# Mutations in a nanobody directed at a flagellar FlbT family protein

The target was a flagellar FlbT family protein from Methylobacterium.

Target sequence: MKRTESTPMRAFIKKGARFFLKGALMRASDSVTLDIQAVDVLLMPSHLIEAEEVRTPLQQLYYFVQQMLIAPERKAEWQEGLRACLAAGAGLPDHELLRPALRLVEREKYQSAMAQLRKIMRGEQDPQRSGTEATSRRD

Starting nanobody, numbered sequentially and not by an antibody scheme: QLQLVESGGGLVQAGGSLRLSCTASGSSLNMGWFRQGPGKEREFVAVIYSSSGSTYYVDSVKGRFTISRDNAKNTLYLQMNSLKSEDTAVYYCAAGNVIVPSVVQYWGKGTRVTVSS

Predicted starting complex, target first:
């Protein structure tokens, strides 16, 4: 029996939303509130991107890393897609910025890689709070 | 719901050029081209991302093919130069997640390209 020191959490999953819990990709048929006592791997609906929501090269990269975690039976397909995405170059953040996430992918630490990529995405999607993207867009 | 209509396929001699077109409704989706050669699985050729216009090509067509998009006309193009016999395939316009066939949201009917030696 393994004891964890994780803080219990309450999670609300809206009807129709997808989430990933310990190797199971699920869709809530009705809204549900979960009291989670301890968990290793959990992706909330906001962490998952649908194929049809992908718009940017960085989101495309994130999608393939996500698929390696949630659909590992097709890993070779996702790895090929990831290589294609990285080869594109244009529209991706600087390689140095991506490197920590890519090293996590190499180590098959997909949830951690996704978290790193989300940090980069927040910097791109919220330039008014950082000021950097708004200034760059003007230049 | 979204309809993709390809045109521009045909018979061309090796070394020749051809331009494919694909009309689509004005969508914010990424767009791309796939092809399926005789006895082969459908494979990725090129993508253009809706957010930035960034492009990517499979290695075998790099430097020979150019993907482009005219948003005013809702038209995707593939300019194919220096065509080789191995480029013979049915070419499909695609929209959505357009790197891996299994997650492509919309497909066109395809247009046949035959490169004679």
């Amino acid at each position: 029996m393994k004891r964890t020191e994780s803080t219990p959490m309450r999670a609300f999953i809206k009807k129709g939303a997808r989430f990933f819990l310990k190797g199971a990709l699920m869709r809530a048929s009705d809204s549900v509130t979960l009291d989670i006592q301890a968990v290793d791997v959990l992706l909330m609906p906001s962490h998952l991107i649908e194929a049809e929501e992908v718009r940017t090269p960085l989101q495309q990269l994130y999608y393939f890393v996500q698929q390696m975690l949630i659909a590992p039976e097709r890993k070779a397909e996702w790895q090929e897609g990831l290589r294609a995405c990285l080869a594109a170059g244009a529209g991706l953040p600087d390689h140095e910025l991506l490197r920590p996430a890519l090293r996590l992918v190499e180590r098959e630490k997909y949830q951690s890689a996704m978290a790193q990529l989300r940090k980069i995405m927040r910097g791109e999607q919220d330039p008014q709070r950082s000021g950097t993207e708004a200034t760059s867009r003007r230049d | 719901q979204l309809q993709l209509v390809e045109s521009g396929g045909g018979l061309v001699q090796a070394g020749g050029s051809l331009r494919l077109s694909c009309t689509a409704s004005g969508s914010s989706l990424n767009m791309g081209w796939f092809r399926q050669g005789p006895g082969k699985e459908r494979e990725f050729v090129a993508v253009i991302y809706s957010s930035s216009g960034s492009t990517y090509y499979v290695d075998s067509v790099k430097g020979r093919f150019t993907i482009s998009r005219d948003n005013a006309k809702n038209t995707l193009y593939l300019q194919m130069n220096s065509l080789k016999s191995e480029d013979t395939a049915v070419y499909y316009c695609a929209a959505g997640n357009v790197i891996v066939p299994s997650v492509v949201q919309y497909w066109g009917k395809g247009t046949r390209v035959t490169v004679s030696s």

Every structure and every change in binding described here came from prediction, not from measurement.

1. The design carrying L29I, S50N and S54Q was predicted to lose a great deal of binding strength against the starting nanobody, which served as the baseline. The original binder residues had only grazed the target, L29 at E52 and R55, S50 at R55, and S54 at P57, A90 and G91. The mutant could not be placed reliably on the target. Such faint contacts did not explain so large a loss, and no single mutation could be blamed.

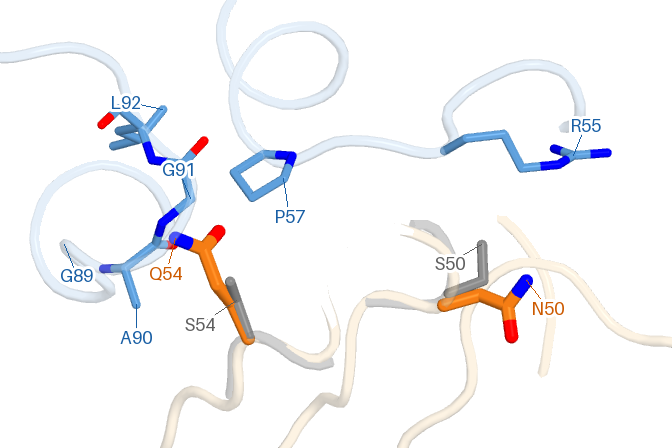
Binder mutations S54Q and S50N laid onto the baseline pose near target R55, P57, A90 and G91, with old side chains in gray, new ones in orange and target residues in blue. Each close-up shows one of several predicted models, with close polar atoms joined by dashes; the text counts only contacts that most of the models share.

2. The model estimated that Y49F left binding about the same. The binder's tyrosine had rested against target T56, P57 and Q60, and phenylalanine met the same residues. Since the two side chains differ only by a hydroxyl group, the ring probably supplied what mattered here. The baseline kept Y49.

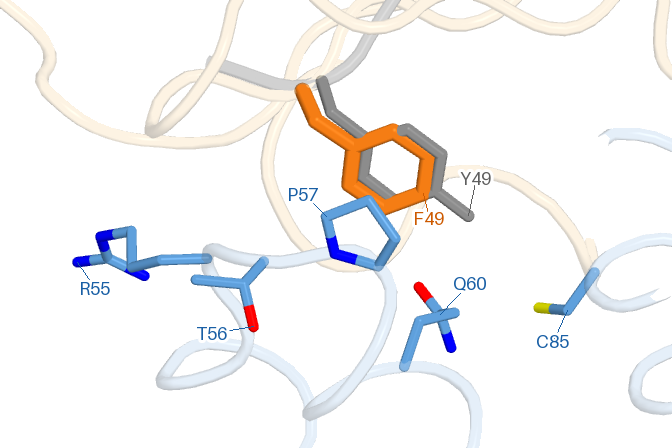
Binder mutation Y49F with target R55, T56, P57, Q60 and C85.

3. With N30W, the computed affinity fell far below that of the baseline. Binder N30 had formed a hydrogen bond to the backbone of target V54 while lying against target R55. No dependable complex emerged for the mutant. A bond to the main chain demands a polar group at a particular distance and angle, and the bulky indole probably could not reproduce the fit of the short amide.

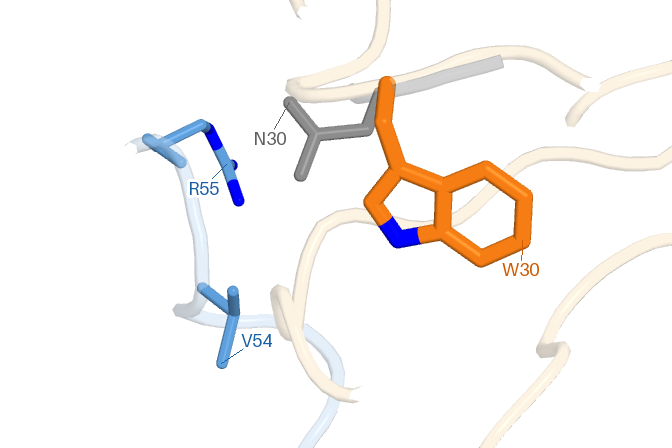
Binder mutation N30W laid onto the baseline pose beside target V54 and R55.

4. Together, Y49L, N97S and V100A likely made the nanobody a looser binder, according to the model. Leucine only brushed target P57 and Q60, where the ring had sat closely. Serine exchanged the asparagine's hydrogen bond to target Q60 for bonds to the backbone of target A51 and E52, and alanine kept target E77 but lost F64. Elsewhere, binder V98 gained contact with target A51, V54 and Y63, while binder N30 lost its hold on target V54 and R55. The new contacts apparently did not repay the losses, and the baseline stood.

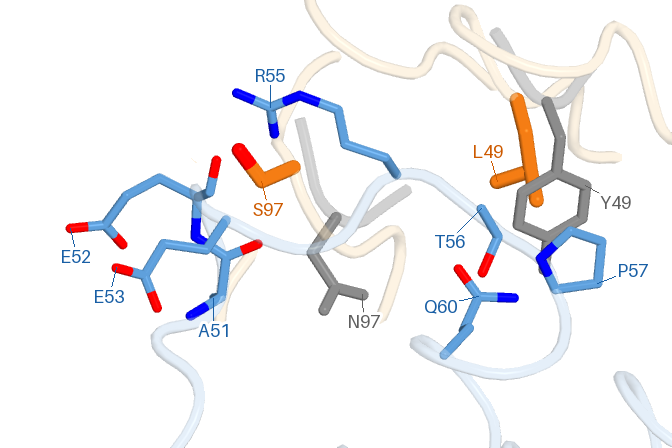
Binder mutations N97S and Y49L with target A51, E52, T56, P57 and Q60.

5. For S50I, S51G and S102R, the prediction was enhanced binding, and this design became the baseline. Isoleucine settled against target R55, which the serine had scarcely reached. Glycine gave up the side-chain contacts of binder S51 but bonded to target R55 backbone to backbone. Arginine formed a salt bridge with target E77, a natural partner for its positive charge, while its backbone bonded to target R74. Other contacts shifted too: binder L29 met target E52, binder I99 reached target A84, and binder Y56 traded target A84 for A90. Both the charge pair and the fit around R55 were plausible contributors, but no mutation was tested alone.

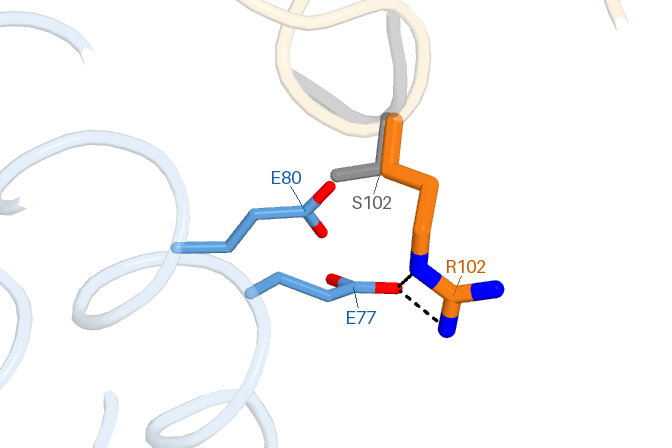
Binder mutation S102R with target E77 and E80, the earlier binder laid onto the new pose.

6. The predicted effect of V100P on binding was strongly detrimental. In the baseline, binder V100 lay against target E80, and proline extended that contact to G81 and A84. However, the backbone hydrogen bonds from binder S28 to target R55 and from binder R102 to target R74 disappeared, as did the packing of binder N30 against target R55. Proline restricts the main chain and lacks an amide hydrogen, so it may have reshaped the loop at a cost greater than the local gain.

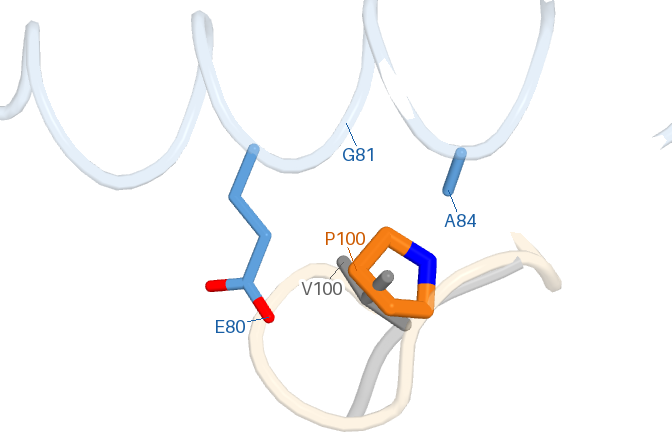
Binder mutation V100P with target E80, G81 and A84.

7. The modelled interaction of the N30R design was much weaker than that of the baseline. Binder N30 had still been bonded to the backbone of target V54 and in contact with R55, whereas the arginine design found no convincing bound arrangement. Repulsion from target R55 may have contributed. Uncharged tryptophan had also fared badly, though, so the simpler inference was that a large side chain could not replace the compact amide.

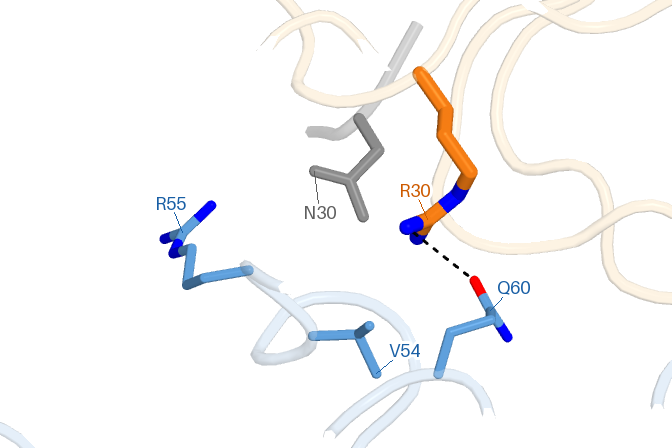
Binder mutation N30R with target V54, R55 and Q60.

8. By the model's estimate, L29I, Y49R and Y106F greatly diminished binding. Binder L29 had leaned on target E52, binder Y49 had covered target R55, T56 and P57, and binder Y106 had only skimmed target E52. The mutant's position on the target was too uncertain to interpret. Replacing an aromatic ring with a positive charge near target R55 was one possible cause, but L29I had also been present in design 1, and the effects could not be separated.

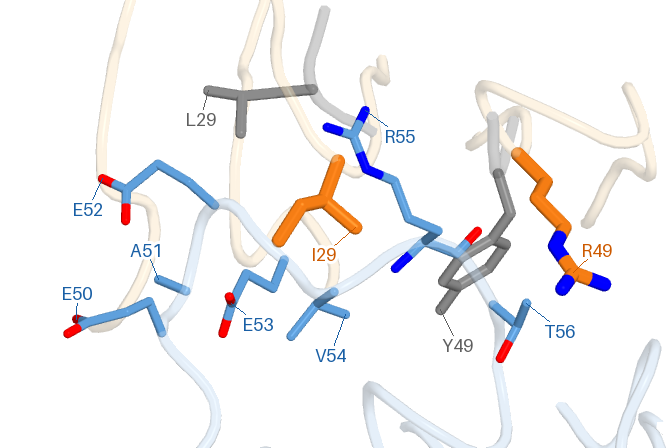
Binder mutations Y49R and L29I laid onto the baseline pose near target E52, R55 and T56.

9. The next design combined L29Q, N30Y and S52Y, and its predicted affinity was sharply lowered. It gave no trustworthy complex. In the baseline, binder L29 had met target E52, binder N30 had held target V54 and R55, and binder S52 had made only glancing contact with target R55 through P57. Another large residue at position 30 fitted the pattern of designs 3 and 7, although the accompanying mutations may also have done harm.

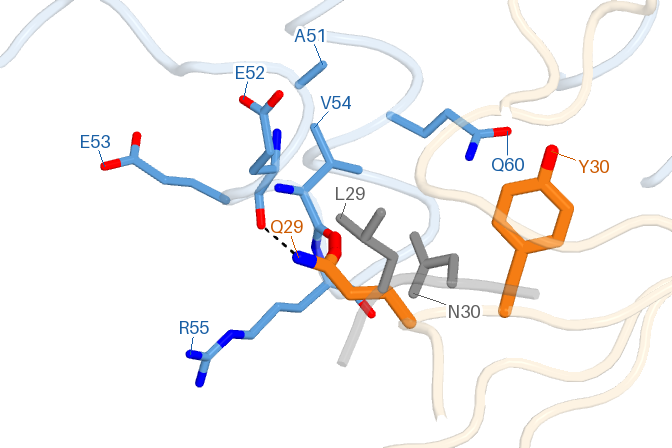
Binder mutations L29Q and N30Y with target E52, V54, R55 and Q60.

10. N97F was expected to make the nanobody a far looser binder than the baseline. Binder N97 had hydrogen-bonded to target Q60 and rested against target Y63, and the model could not settle on a placement for the mutant. Although a neighbouring tyrosine can favor an aromatic partner, phenylalanine added bulk and removed the polar group. The loss suggested that this site depended on the bond to Q60, which had also vanished with serine in design 4.

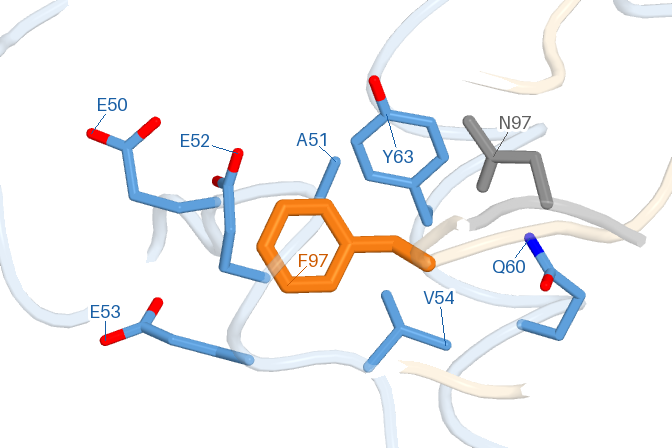
Binder mutation N97F laid onto the baseline pose near target A51, E52, Q60 and Y63.

11. For S28W, N30D and R102H, the prediction was greatly reduced binding. Tryptophan made no lasting contact, whereas the backbone of binder S28 had bonded to target R55. Aspartate bonded to target Q60 in place of the V54 backbone, perhaps because a carboxylate, though similar in size to the amide, cannot donate a hydrogen bond. Histidine lay against target R74 but lost both the backbone bond to it and the salt bridge with target E77. Any of these changes could have contributed.

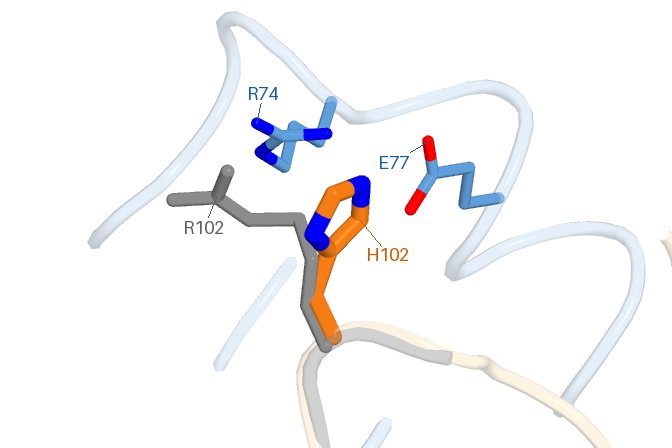
Binder mutation R102H with target R74 and E77, the earlier binder laid onto the new pose.

12. The computed effect of L29R on binding was favorable, and the mutation joined S50I, S51G and S102R in the baseline. Arginine preserved the leucine's contact with target E52 and added a hydrogen bond to the backbone of target A51. Its long stem and hydrogen-donating tip seemed to suit this acidic stretch, although no salt bridge appeared. Binder I50 also gained a main-chain bond to the backbone of target R55, and binder I99 reached target G81 and C85. These gains apparently outweighed the loss of the bond between binder S28 and target R55.

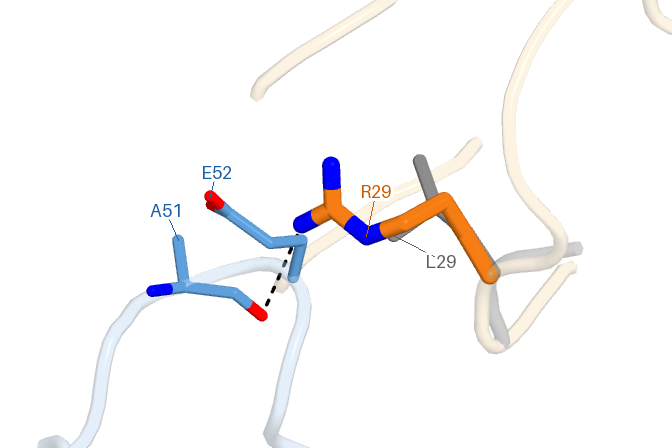
Binder mutation L29R with target A51 and E52.

13. The design bearing N30T, Y49S and G51Q lost much of its predicted binding strength against the new baseline. No credible bound structure was obtained. All three original residues had engaged the same stretch of the target: binder N30 at V54 and R55, binder Y49 at R55 through P57, and binder G51 at the R55 backbone. Removing the amide and the ring while enlarging the glycine probably disrupted that shared fit, though the part played by each remained unknown.

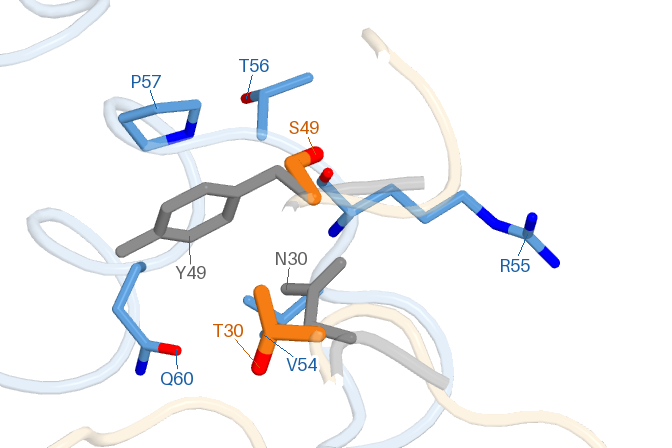
Binder mutations Y49S and N30T laid onto the baseline pose near target V54, R55, T56 and P57.

14. The model estimated that V98L diminished binding. Valine and leucine alike made only marginal contact with target Q60, so the site itself offered no explanation. The neighbouring binder residue I99, however, lost contact with target F64, G81 and C85. The β-branched valine may have helped hold the loop so that I99 could reach this helical surface.

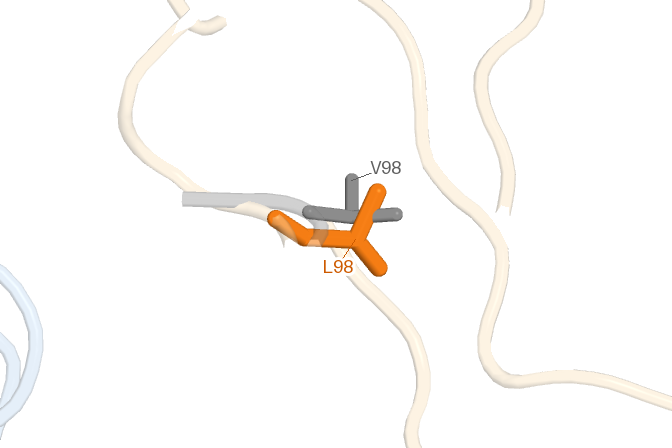
Binder mutation V98L, with no target residue close enough to be drawn.

15. With S54A, V100N and V103W, predicted affinity dropped far below the baseline. Binder S54 had sat against target P57, binder V100 against target E80, and binder V103 among target F64, E77 and W78. The mutant could not be positioned with any certainty. Tryptophan may have been too large for the space beside the target's aromatic rings, but its effect was not isolated from those of the other mutations.

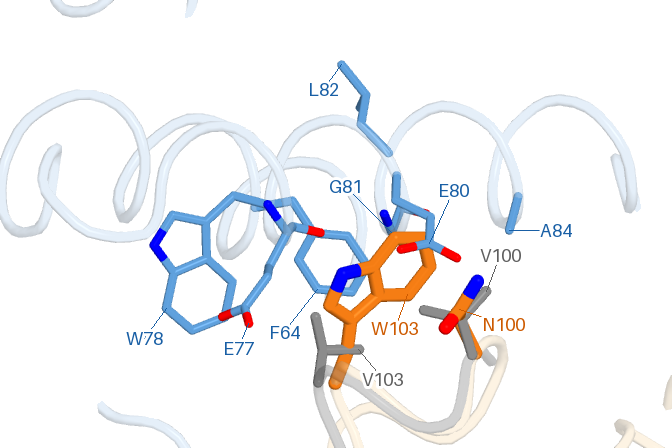
Binder mutations V103W and V100N laid onto the baseline pose near target F64, E77, W78 and E80.

16. T55M was predicted to make the binder neither appreciably tighter nor looser. Threonine had been only just in reach of target A90, and the longer methionine engaged it no further, as might be expected at the rim of an interface. The backbone bond between binder I50 and target R55 was lost without evident cost. The baseline kept T55.

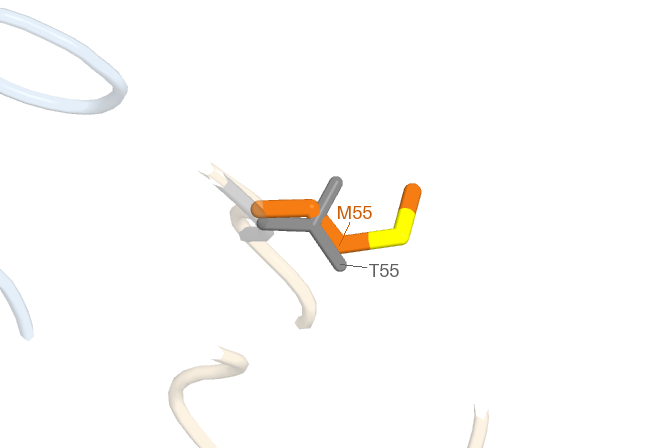
Binder mutation T55M, with no target residue near enough to be shown.

17. For V103N, the prediction was a large reduction in binding. Binder V103 had nestled against target F64, E77 and W78, and the asparagine design yielded no reliable complex. The two side chains are close in size, so polarity was the likelier cause: an amide buried beside these rings would give up water and might find no partner to replace it. Read with design 15, this suggested a site for a compact, nonpolar residue.

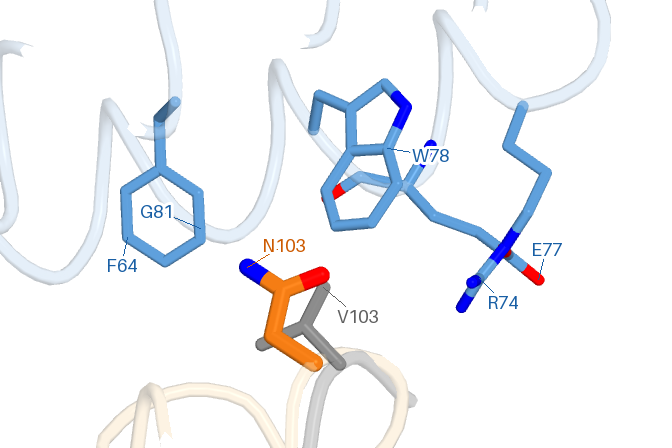
Binder mutation V103N laid onto the baseline pose near target F64, E77 and W78.

The best design overall was design 12, which carried L29R, S50I, S51G and S102R. It was predicted to bind far better than the starting nanobody, and its interface was modelled with confidence.

Final sequence: QLQLVESGGGLVQAGGSLRLSCTASGSSRNMGWFRQGPGKEREFVAVIYIGSGSTYYVDSVKGRFTISRDNAKNTLYLQMNSLKSEDTAVYYCAAGNVIVPRVVQYWGKGTRVTVSS

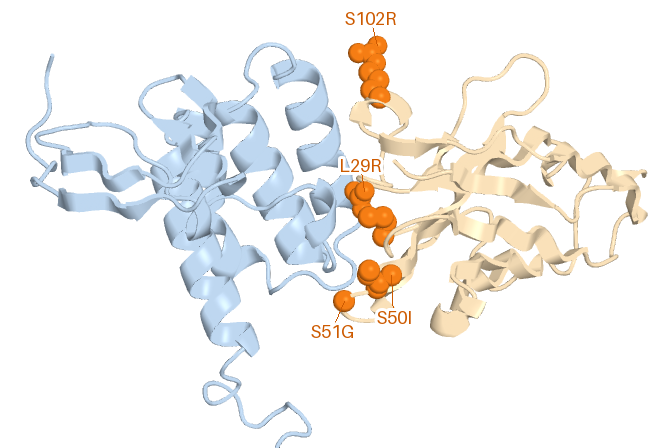
The whole final complex, with the target in pale blue, the binder in pale orange and the side chains that differ from the start as orange spheres.

The predictions favored a binder that engaged two regions of this target. Along target A51 to P57, recognition relied heavily on the target's backbone, which bonded to binder R29 at A51, binder N30 at V54, and the main chain of binder I50 and G51 at R55. The preferred binder residues were arginine at 29, asparagine at 30 and an aromatic ring at 49, either tyrosine or phenylalanine. Isoleucine at 50 and glycine at 51 were supported only as a set with arginine at 102.

On the target's helices, the predictions favored binder N97 for its bond to target Q60, and binder R102 beside target R74 and E77, although the final model showed contact with E77 without the earlier salt bridge. Aliphatic side chains filled out this surface, with binder I99 against target F64, G81, A84 and C85, binder V100 against target E80, and binder V103 against target F64, E77 and W78. Binder Y56 covered target A88 and A90. The binder changes most clearly disfavored were large residues at 30, phenylalanine at 97, proline at 100, a polar amide at 103 and, less severely, leucine at 98.